Engineer: The target is a nucleotidyltransferase from Microbacteriaceae, possibly one domain of it: MTTLIEPDIVALWLVDEVPVRLVWRGERWRASDVPTRIGSRPEDLWHPALTHPVEPWTGWRLQATSARGETLMFEVRQAGDGAWHLLRAFD

The starting minibinder is: PSIKEWAEELVRRLLERSPEERAALLEESRSGLTSPEVLERAHEELFDVLVEFADEARAAGDYEKARKLAVINSEVNRMFARFRKEMRAAAQ

Predicted structure:
């Protein structure tokens, strides 16, 4: 019998495109610092010398604190279908 | 109906629809969101319902449904960001 490993999907609640709450493995977390985008922003590229597109950022790094007071750093990325995936969770 | 009952019914309808149909349903739901407070409560309740339904789907081993609910959550985030922006613009 083979046990399937579910990808680590996170649910984000965004305000003005910034993550404020996340849910991971059934636990609720709230952002406790200012989240940082990971990747590059397309609208920051007004550069006539560029010969290739800069990929838009599709992820976030944020510190979040659970209802039980645990604090972790989360790195998350949005997949092509729009779902958010956990890249890493660490102290 | 309560905001929770409204959100549960909306999520069940969204689960039965294609992405374009979901966008239309969310646009239709906007008509009752007449103030920033109502908008935020509706968004928060939708988020909570989507999370609960996804947890239930995962507990039942239905990972396709859980994935679809995660996609719907992203669509709701995007639509409510637009609603917020438009409501703020109208208040200026």
């Amino acid at each position: 019998m083979t046990t399937l490993i579910e990808p680590d999907i996170v649910a984000l609640w965004l305000v003005d495109e910034v993550p404020v709450r996340l849910v991971w493995r059934g636990e609720r977390w709230r952002a406790s610092d200012v989240p940082t985008r990971i990747g590059s922003r397309p609208e920051d590229l007004w550069h006539p010398a560029l010969t290739h597109p800069v990929e838009p950022w599709t992820g976030w790094r944020l510190q979040a604190t659970s209802a039980r007071g645990e604090t972790l750093m989360f790195e998350v990325r949005q997949a092509g279908d729009g779902a958010w995936h956990l890249l890493r969770a660490f102290d | 109906p309560s905001i929770k009952e409204w959100a549960e019914e909306l999520v069940r309808r969204l689960l039965e629809r294609s992405p374009e149909e979901r966008a239309a349903l969310l646009e239709e739901s906007r008509s009752g969101l007449t103030s920033p407070e109502v908008l935020e409560r509706a968004h928060e309740e939708l988020f909570d319902v989507l999370v609960e339904f996804a947890d239930e789907a995962r507990a039942a081993g239905d990972y396709e449904k859980a994935r679809k609910l995660a996609v719907i959550n992203s669509e709701v985030n995007r639509m409510f960001a637009r609603f917020r922006k438009e409501m703020r613009a109208a208040a200026q």

Analyst: All structures and binding outcomes here are computed, not measured.

Engineer: What does V38I do? The binder's V38, on helix 3, has no steady target contact.

Analyst: Predicted binding is essentially unchanged, so the starting design remains the current lead. I38 also makes no steady contact, which probably explains why its extra carbon matters little, although binder E40 now rests against target W13.

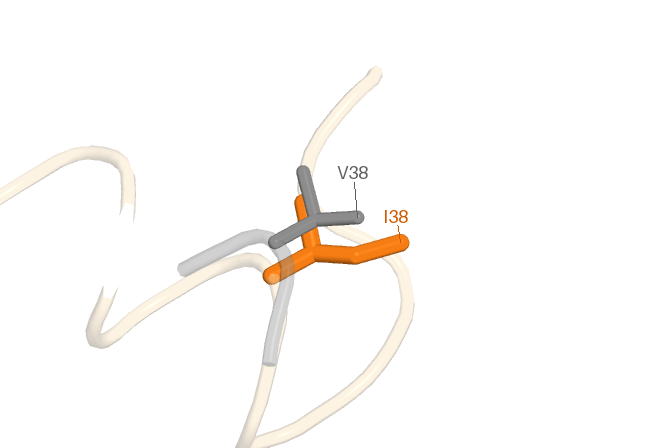
V38I, with the old side chain gray and the new one orange; target residues, blue in close-ups, are too distant to appear here. Each close-up shows one of several predicted models, with close polar atoms joined by dashes; the description keeps to bonds found in a majority of the models.

Engineer: And F47E? On helix 3, F47 lies against the target's A11, L12, W13, R21 and V23.

Analyst: It is predicted to diminish binding sharply, leaving no reliable bound arrangement. Despite the target arginine nearby, this patch is largely nonpolar, and a charged carboxylate is probably a poor substitute for the ring covering it.

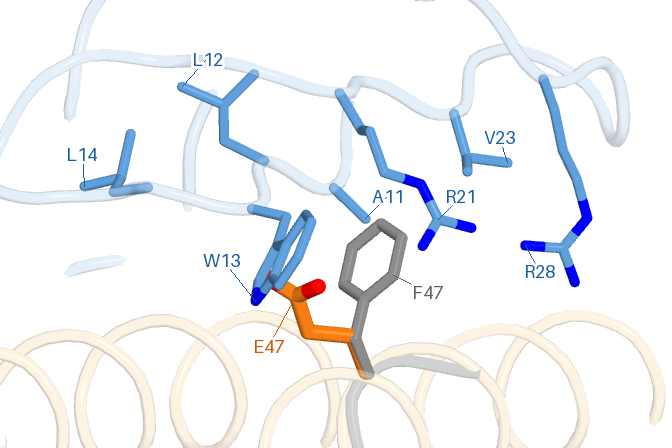
F47E laid onto the earlier design's pose, with target A11, L12, W13, R21 and V23.

Engineer: What about N73I, N77I and R78T on helix 4? N73 hydrogen-bonds to the backbone of target L12. N77 bonds to the backbone of target L12 and L14 and leans on L14. R78 has no steady contact.

Analyst: This variant scores far below the current lead and cannot be placed with confidence. Isoleucine side chains cannot hydrogen-bond to the target strand, a plausible cause, though the three effects are not separated.

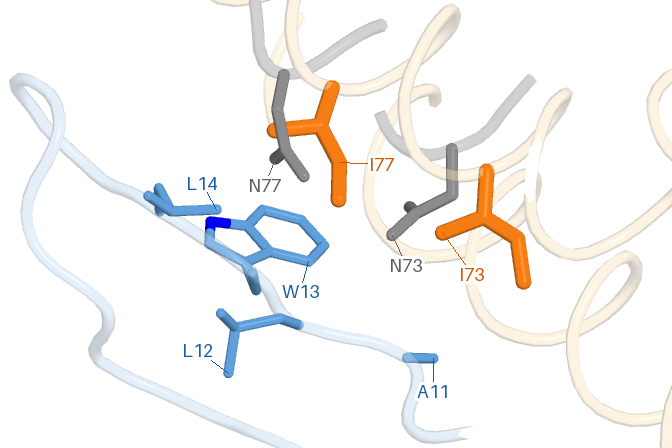
N77I and N73I with target A11, L12, W13 and L14.

Engineer: Suppose N73Y alone replaces the amide that bonds to the target's L12 backbone?

Analyst: Predicted binding is greatly reduced, and the docking is uncertain. Tyrosine can hydrogen-bond, but its hydroxyl sits beyond a bulky ring, probably too far out to replace the short asparagine.

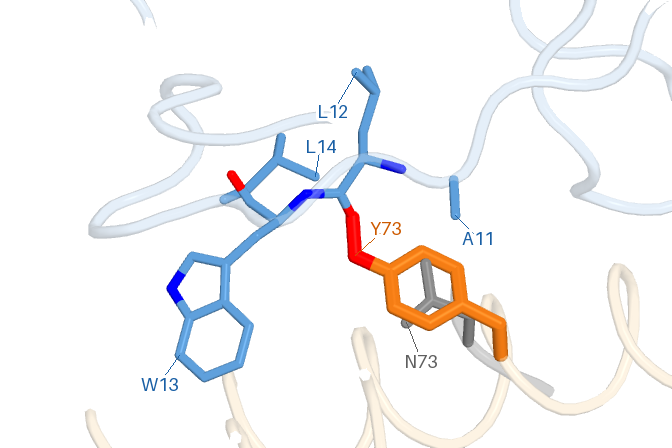
N73Y with target A11, L12, W13 and L14.

Engineer: How do R78E and K85R fare? Neither original helix 4 residue has a steady partner on the target.

Analyst: The pair is predicted to boost binding, and this variant becomes the current lead. R85 forms a salt bridge with target E17, while E78 just grazes target Q78. Arginine's reach toward the acidic loop may help, as may the charge reversal at binder position 78, but neither can take the credit alone.

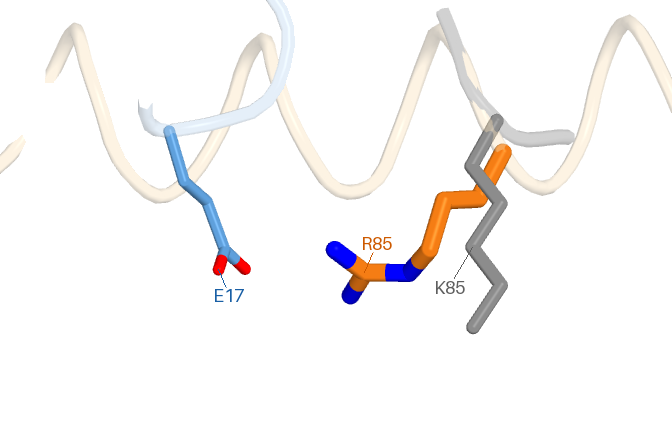
K85R with target E17.

Engineer: What happens with H43M and R67K? H43, on helix 3, hydrogen-bonds to target W13 and rests against it. R67, on helix 4, lies along target E6, forms salt bridges with E6 and D81, and hydrogen-bonds to target H85.

Analyst: Together they are predicted to be strongly deleterious. M43 only brushes target W13 and L14. K67 keeps the D81 bridge and meets target I9, but loses E6 and H85. Giving up the histidine ring, arginine's multiple polar contacts, or both could be responsible.

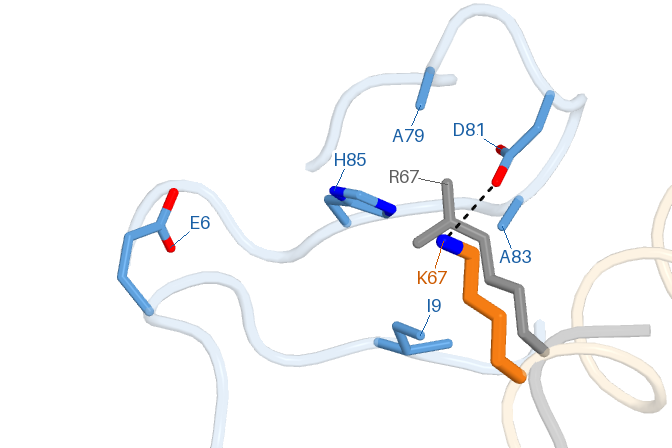
R67K with target E6, I9, D81 and H85.

Engineer: And V51L with Y63M? V51 on helix 3 touches target V23, and Y63 on helix 4 touches target I5.

Analyst: The variant scores far below the current lead. L51 still reaches V23, but M63 has no steady contact. The lost aromatic contact may matter, or leucine may fit less well than valine.

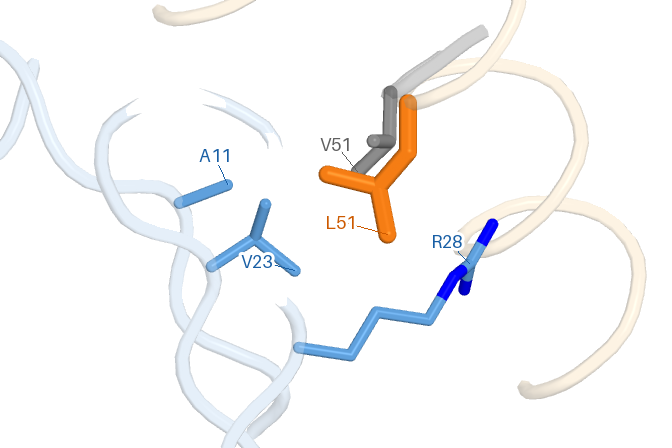
V51L with target A11, V23 and R28.

Engineer: What about E44D and F47W on helix 3? E44 sits against target W13 and forms a salt bridge with R21, while F47 covers the target patch from A11 to W13, plus R21 and V23.

Analyst: Predicted binding is severely reduced, with no dependable model of the complex. Both mutations preserve chemical class, so geometry is the likely problem: aspartate may be too short, or tryptophan too large.

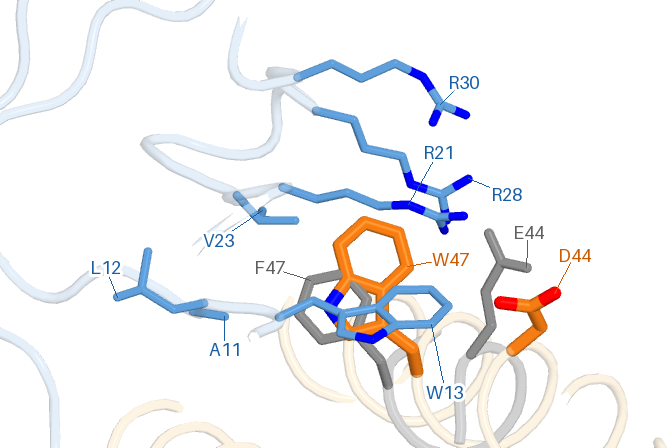
F47W and E44D with target A11, L12, W13, R21 and V23.

Engineer: How about E40T with F47L? E40, also on helix 3, skims target W13, and F47 occupies that same patch.

Analyst: This pair is predicted to diminish binding greatly, and the binder's placement becomes uncertain. Leucine is nonpolar but lacks a broad, flat face. A need for phenylalanine's shape would fit the glutamate, tryptophan and leucine results, although only glutamate is seen alone.

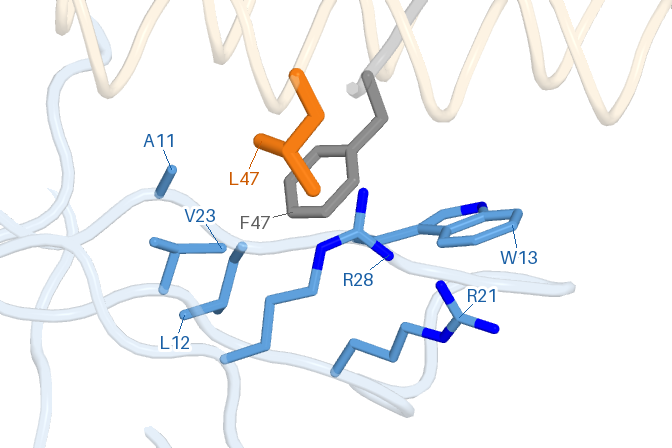
F47L with target A11, L12, W13, R21 and V23.

Engineer: What does H43F do by itself? H43 both touches target W13 and hydrogen-bonds to it.

Analyst: It scores far below the current lead. F43 still lies against W13, but the hydrogen bond is gone, suggesting that ring contact does not make up for it in this design.

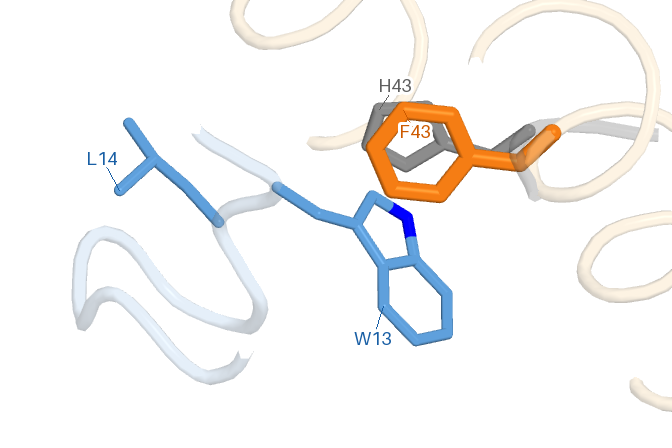
H43F with target W13 and L14.

Engineer: What of V71R, N77V and R88K on helix 4? V71 touches target D81, N77 bonds to the target backbone at L12 and L14, and R88 forms a salt bridge with target D16.

Analyst: The combination is predicted to be highly deleterious, and no trustworthy binding mode emerges. Valine, like isoleucine earlier, cannot make N77's side-chain hydrogen bonds, though the other mutations may contribute.

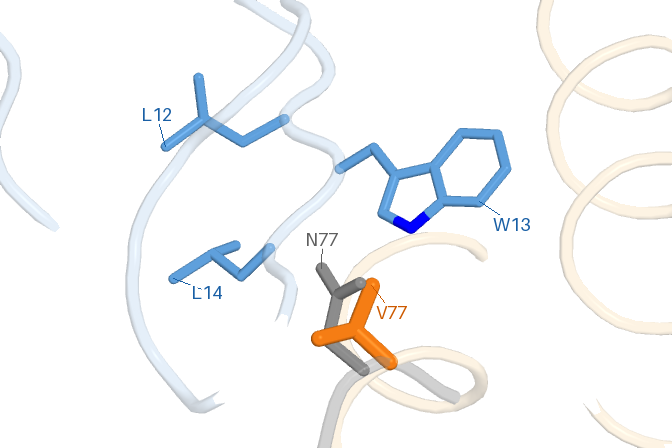
N77V with target L12, W13 and L14.

Engineer: And V71T alone, changing the valine that rests on target D81?

Analyst: Predicted binding is improved, so V71T joins the current lead. T71 hydrogen-bonds to the D81 backbone, and binder A70 gains contact with target A83. Threonine keeps valine's branched shape while adding a hydroxyl, which probably suits this polar loop.

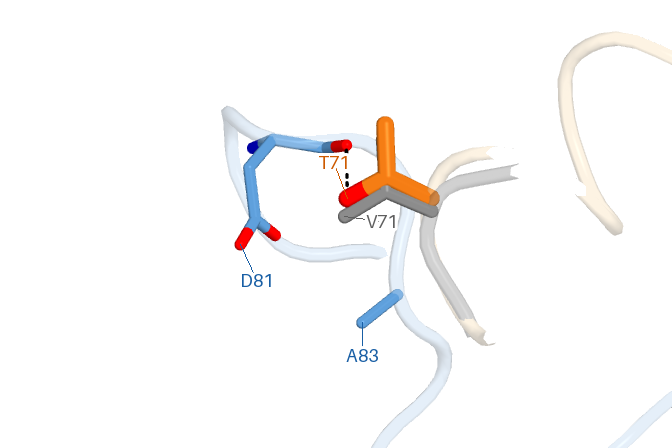
V71T with target D81 and A83.

Engineer: What comes of combining V38I, H43F and S74G? V38 has no steady contact, and H43 touches and hydrogen-bonds to target W13. S74, on helix 4, sits against target G82 and bonds to its backbone and to target Q78.

Analyst: This variant scores above the current lead and replaces it, carrying all three mutations forward. I38 still lacks a partner, F43 rests on W13, and G74 only grazes Q78 and G82. Elsewhere, binder D55 replaces D48 in bridging to target R28, and binder R67 switches from target D81 to E6. Binder A70 gains target I9, while binder E40 leaves W13.

Since H43F alone is predicted to be strongly deleterious, context evidently matters. Removing the serine side chain may let the helices settle differently and accommodate phenylalanine, but no variant isolates that effect.

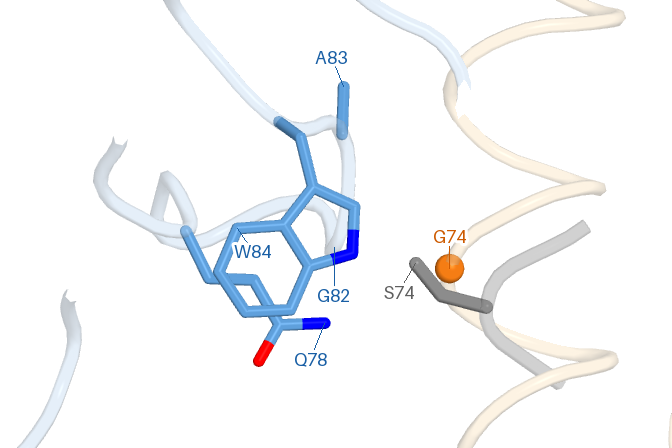
S74G with target Q78, G82, A83 and W84.

Engineer: How about E44W and R67I? E44 touches target W13 and pairs with R21, and R67 now pairs with target E6.

Analyst: They are predicted to diminish binding steeply, with no convincing docked structure. Neither replacement is charged, so losing a salt bridge from each helix is a likely cause, perhaps compounded by tryptophan's bulk.

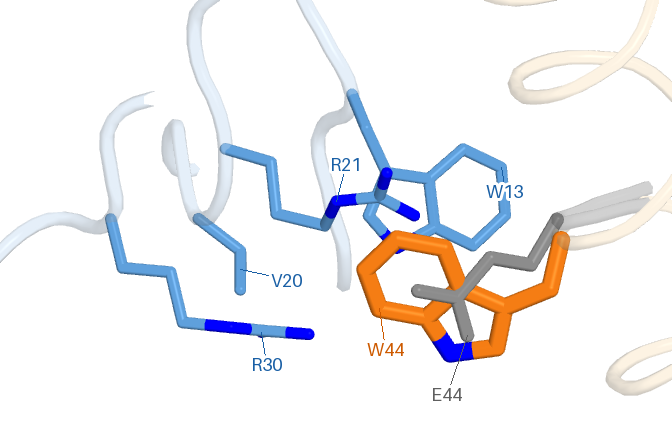
E44W laid onto the earlier design's pose, with target W13, V20, R21 and R30.

Engineer: And S18D, G74N and E78R? S18 is in a binder loop with no steady contact. G74 lightly touches target Q78 and G82, and E78 brushes target Q78.

Analyst: Predicted binding is much reduced, and the interface cannot be modelled reliably. Asparagine may crowd the close approach that glycine allows, though the two charge changes could also matter.

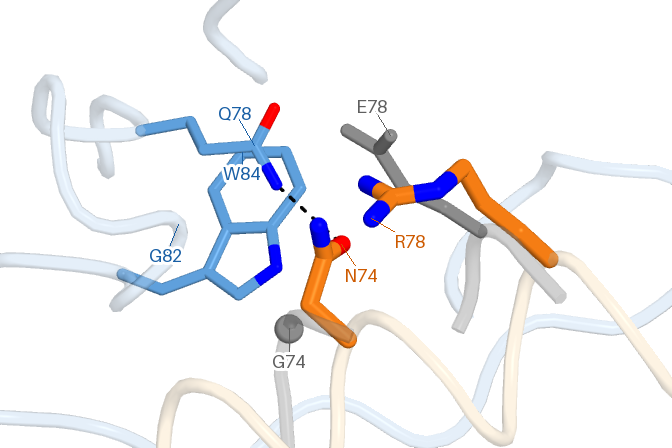
G74N and E78R with target Q78, G82 and W84.

Engineer: What about E40Q, D48G and E78K? E40 now contacts target V15, D48 on helix 3 forms a salt bridge with target R21, and E78 skims target Q78.

Analyst: The variant scores far below the current lead, with its position on the target unresolved. Three acidic side chains disappear, including a partner for R21, and glycine may loosen helix 3. Any of these could contribute.

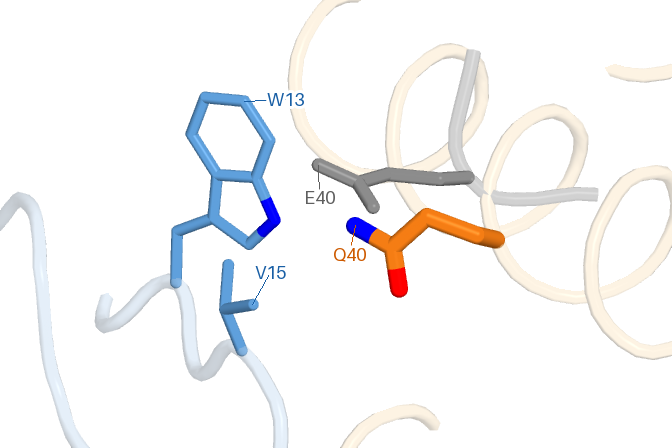
E40Q with target W13 and V15.

Engineer: How do V51I, G74S and M79R fare? V51 touches target V23, G74 grazes target Q78 and G82, and M79 on helix 4 has no steady contact.

Analyst: They are predicted to be strongly deleterious. I51 reaches target A11 as well as V23, S74 regains its bond to the G82 backbone, and R79 finds no partner. Binder D48 bridges to target R28 again, binder Y63 meets target E6, and binder T71 bonds to the target's D81 backbone. However, the binder's D55, R67 and A70 lose their respective contacts with target R28, E6 and I9.

This partly undoes the earlier rearrangement, consistent with glycine permitting a better fit, but the contacts alone do not explain so large a drop.

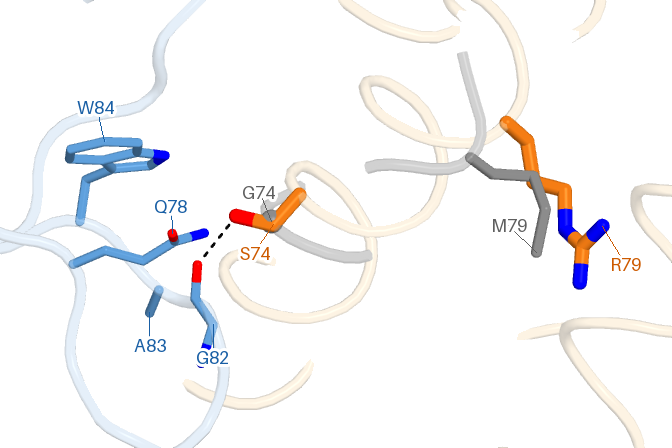
G74S and M79R with target Q78, G82, A83 and W84.

Engineer: What does R85H do? The binder's R85 forms a salt bridge with target E17.

Analyst: It is predicted to be about neutral, and the current lead keeps R85. The histidine makes no steady contact, so the bridge appears dispensable here. That cautions against crediting K85R for the earlier gain alongside R78E.

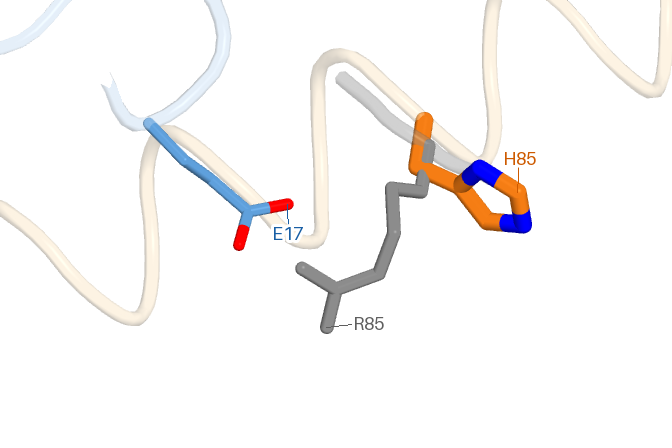
R85H with target E17.

Engineer: Which design is best overall?

Analyst: The one carrying V38I, H43F, V71T, S74G, R78E and K85R. Its predicted binding is greatly improved over the start, and its interface is modelled with confidence. Its sequence is: PSIKEWAEELVRRLLERSPEERAALLEESRSGLTSPEILERAFEELFDVLVEFADEARAAGDYEKARKLATINGEVNEMFARFRREMRAAAQ

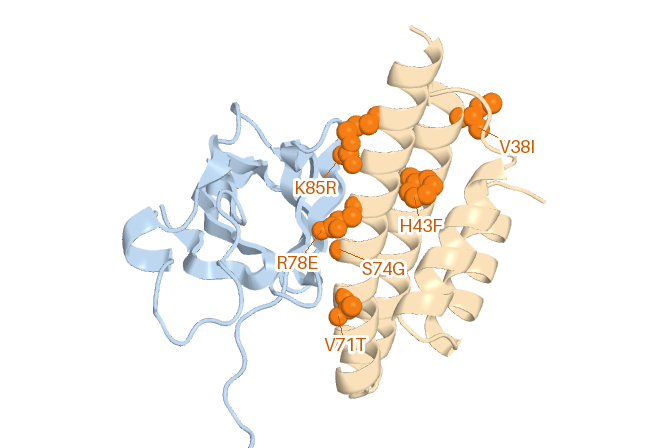
The whole final complex, with the target pale blue, the binder pale orange and side chains that differ from the start as orange spheres.

Engineer: So what does this target want from a binder?

Analyst: The predictions favor a closely fitted nonpolar center with polar contacts around it. On binder helix 3, that means phenylalanine at 47 over target A11, L12, W13, R21 and V23, flanked by V51 against V23 and a ring at 43 against W13. The binder's acidic E44 and D48 pair with target R21, and its D55 with target R28.

On helix 4, they favor short amides at 73 and 77 to hydrogen-bond to the target's L12 backbone, threonine at 71 for target D81, and arginine at 67 for target E6. Small residues suit 70 and 74, although glycine at 74 and phenylalanine at 43 are favored only in combination, alongside I38. Further along, binder F80 touches target W13, and the binder's R84, R85 and R88 meet the target's acidic D16 and E17, with R85 apparently replaceable.

The predictions argue against charge or a different size at binder position 47, bulky or nonpolar replacements for the two asparagines, and removing the charged partners of target R21 and E6. Much of that evidence comes from combined mutations, so the clearest cases for leaving a binder residue alone are F47 and N73.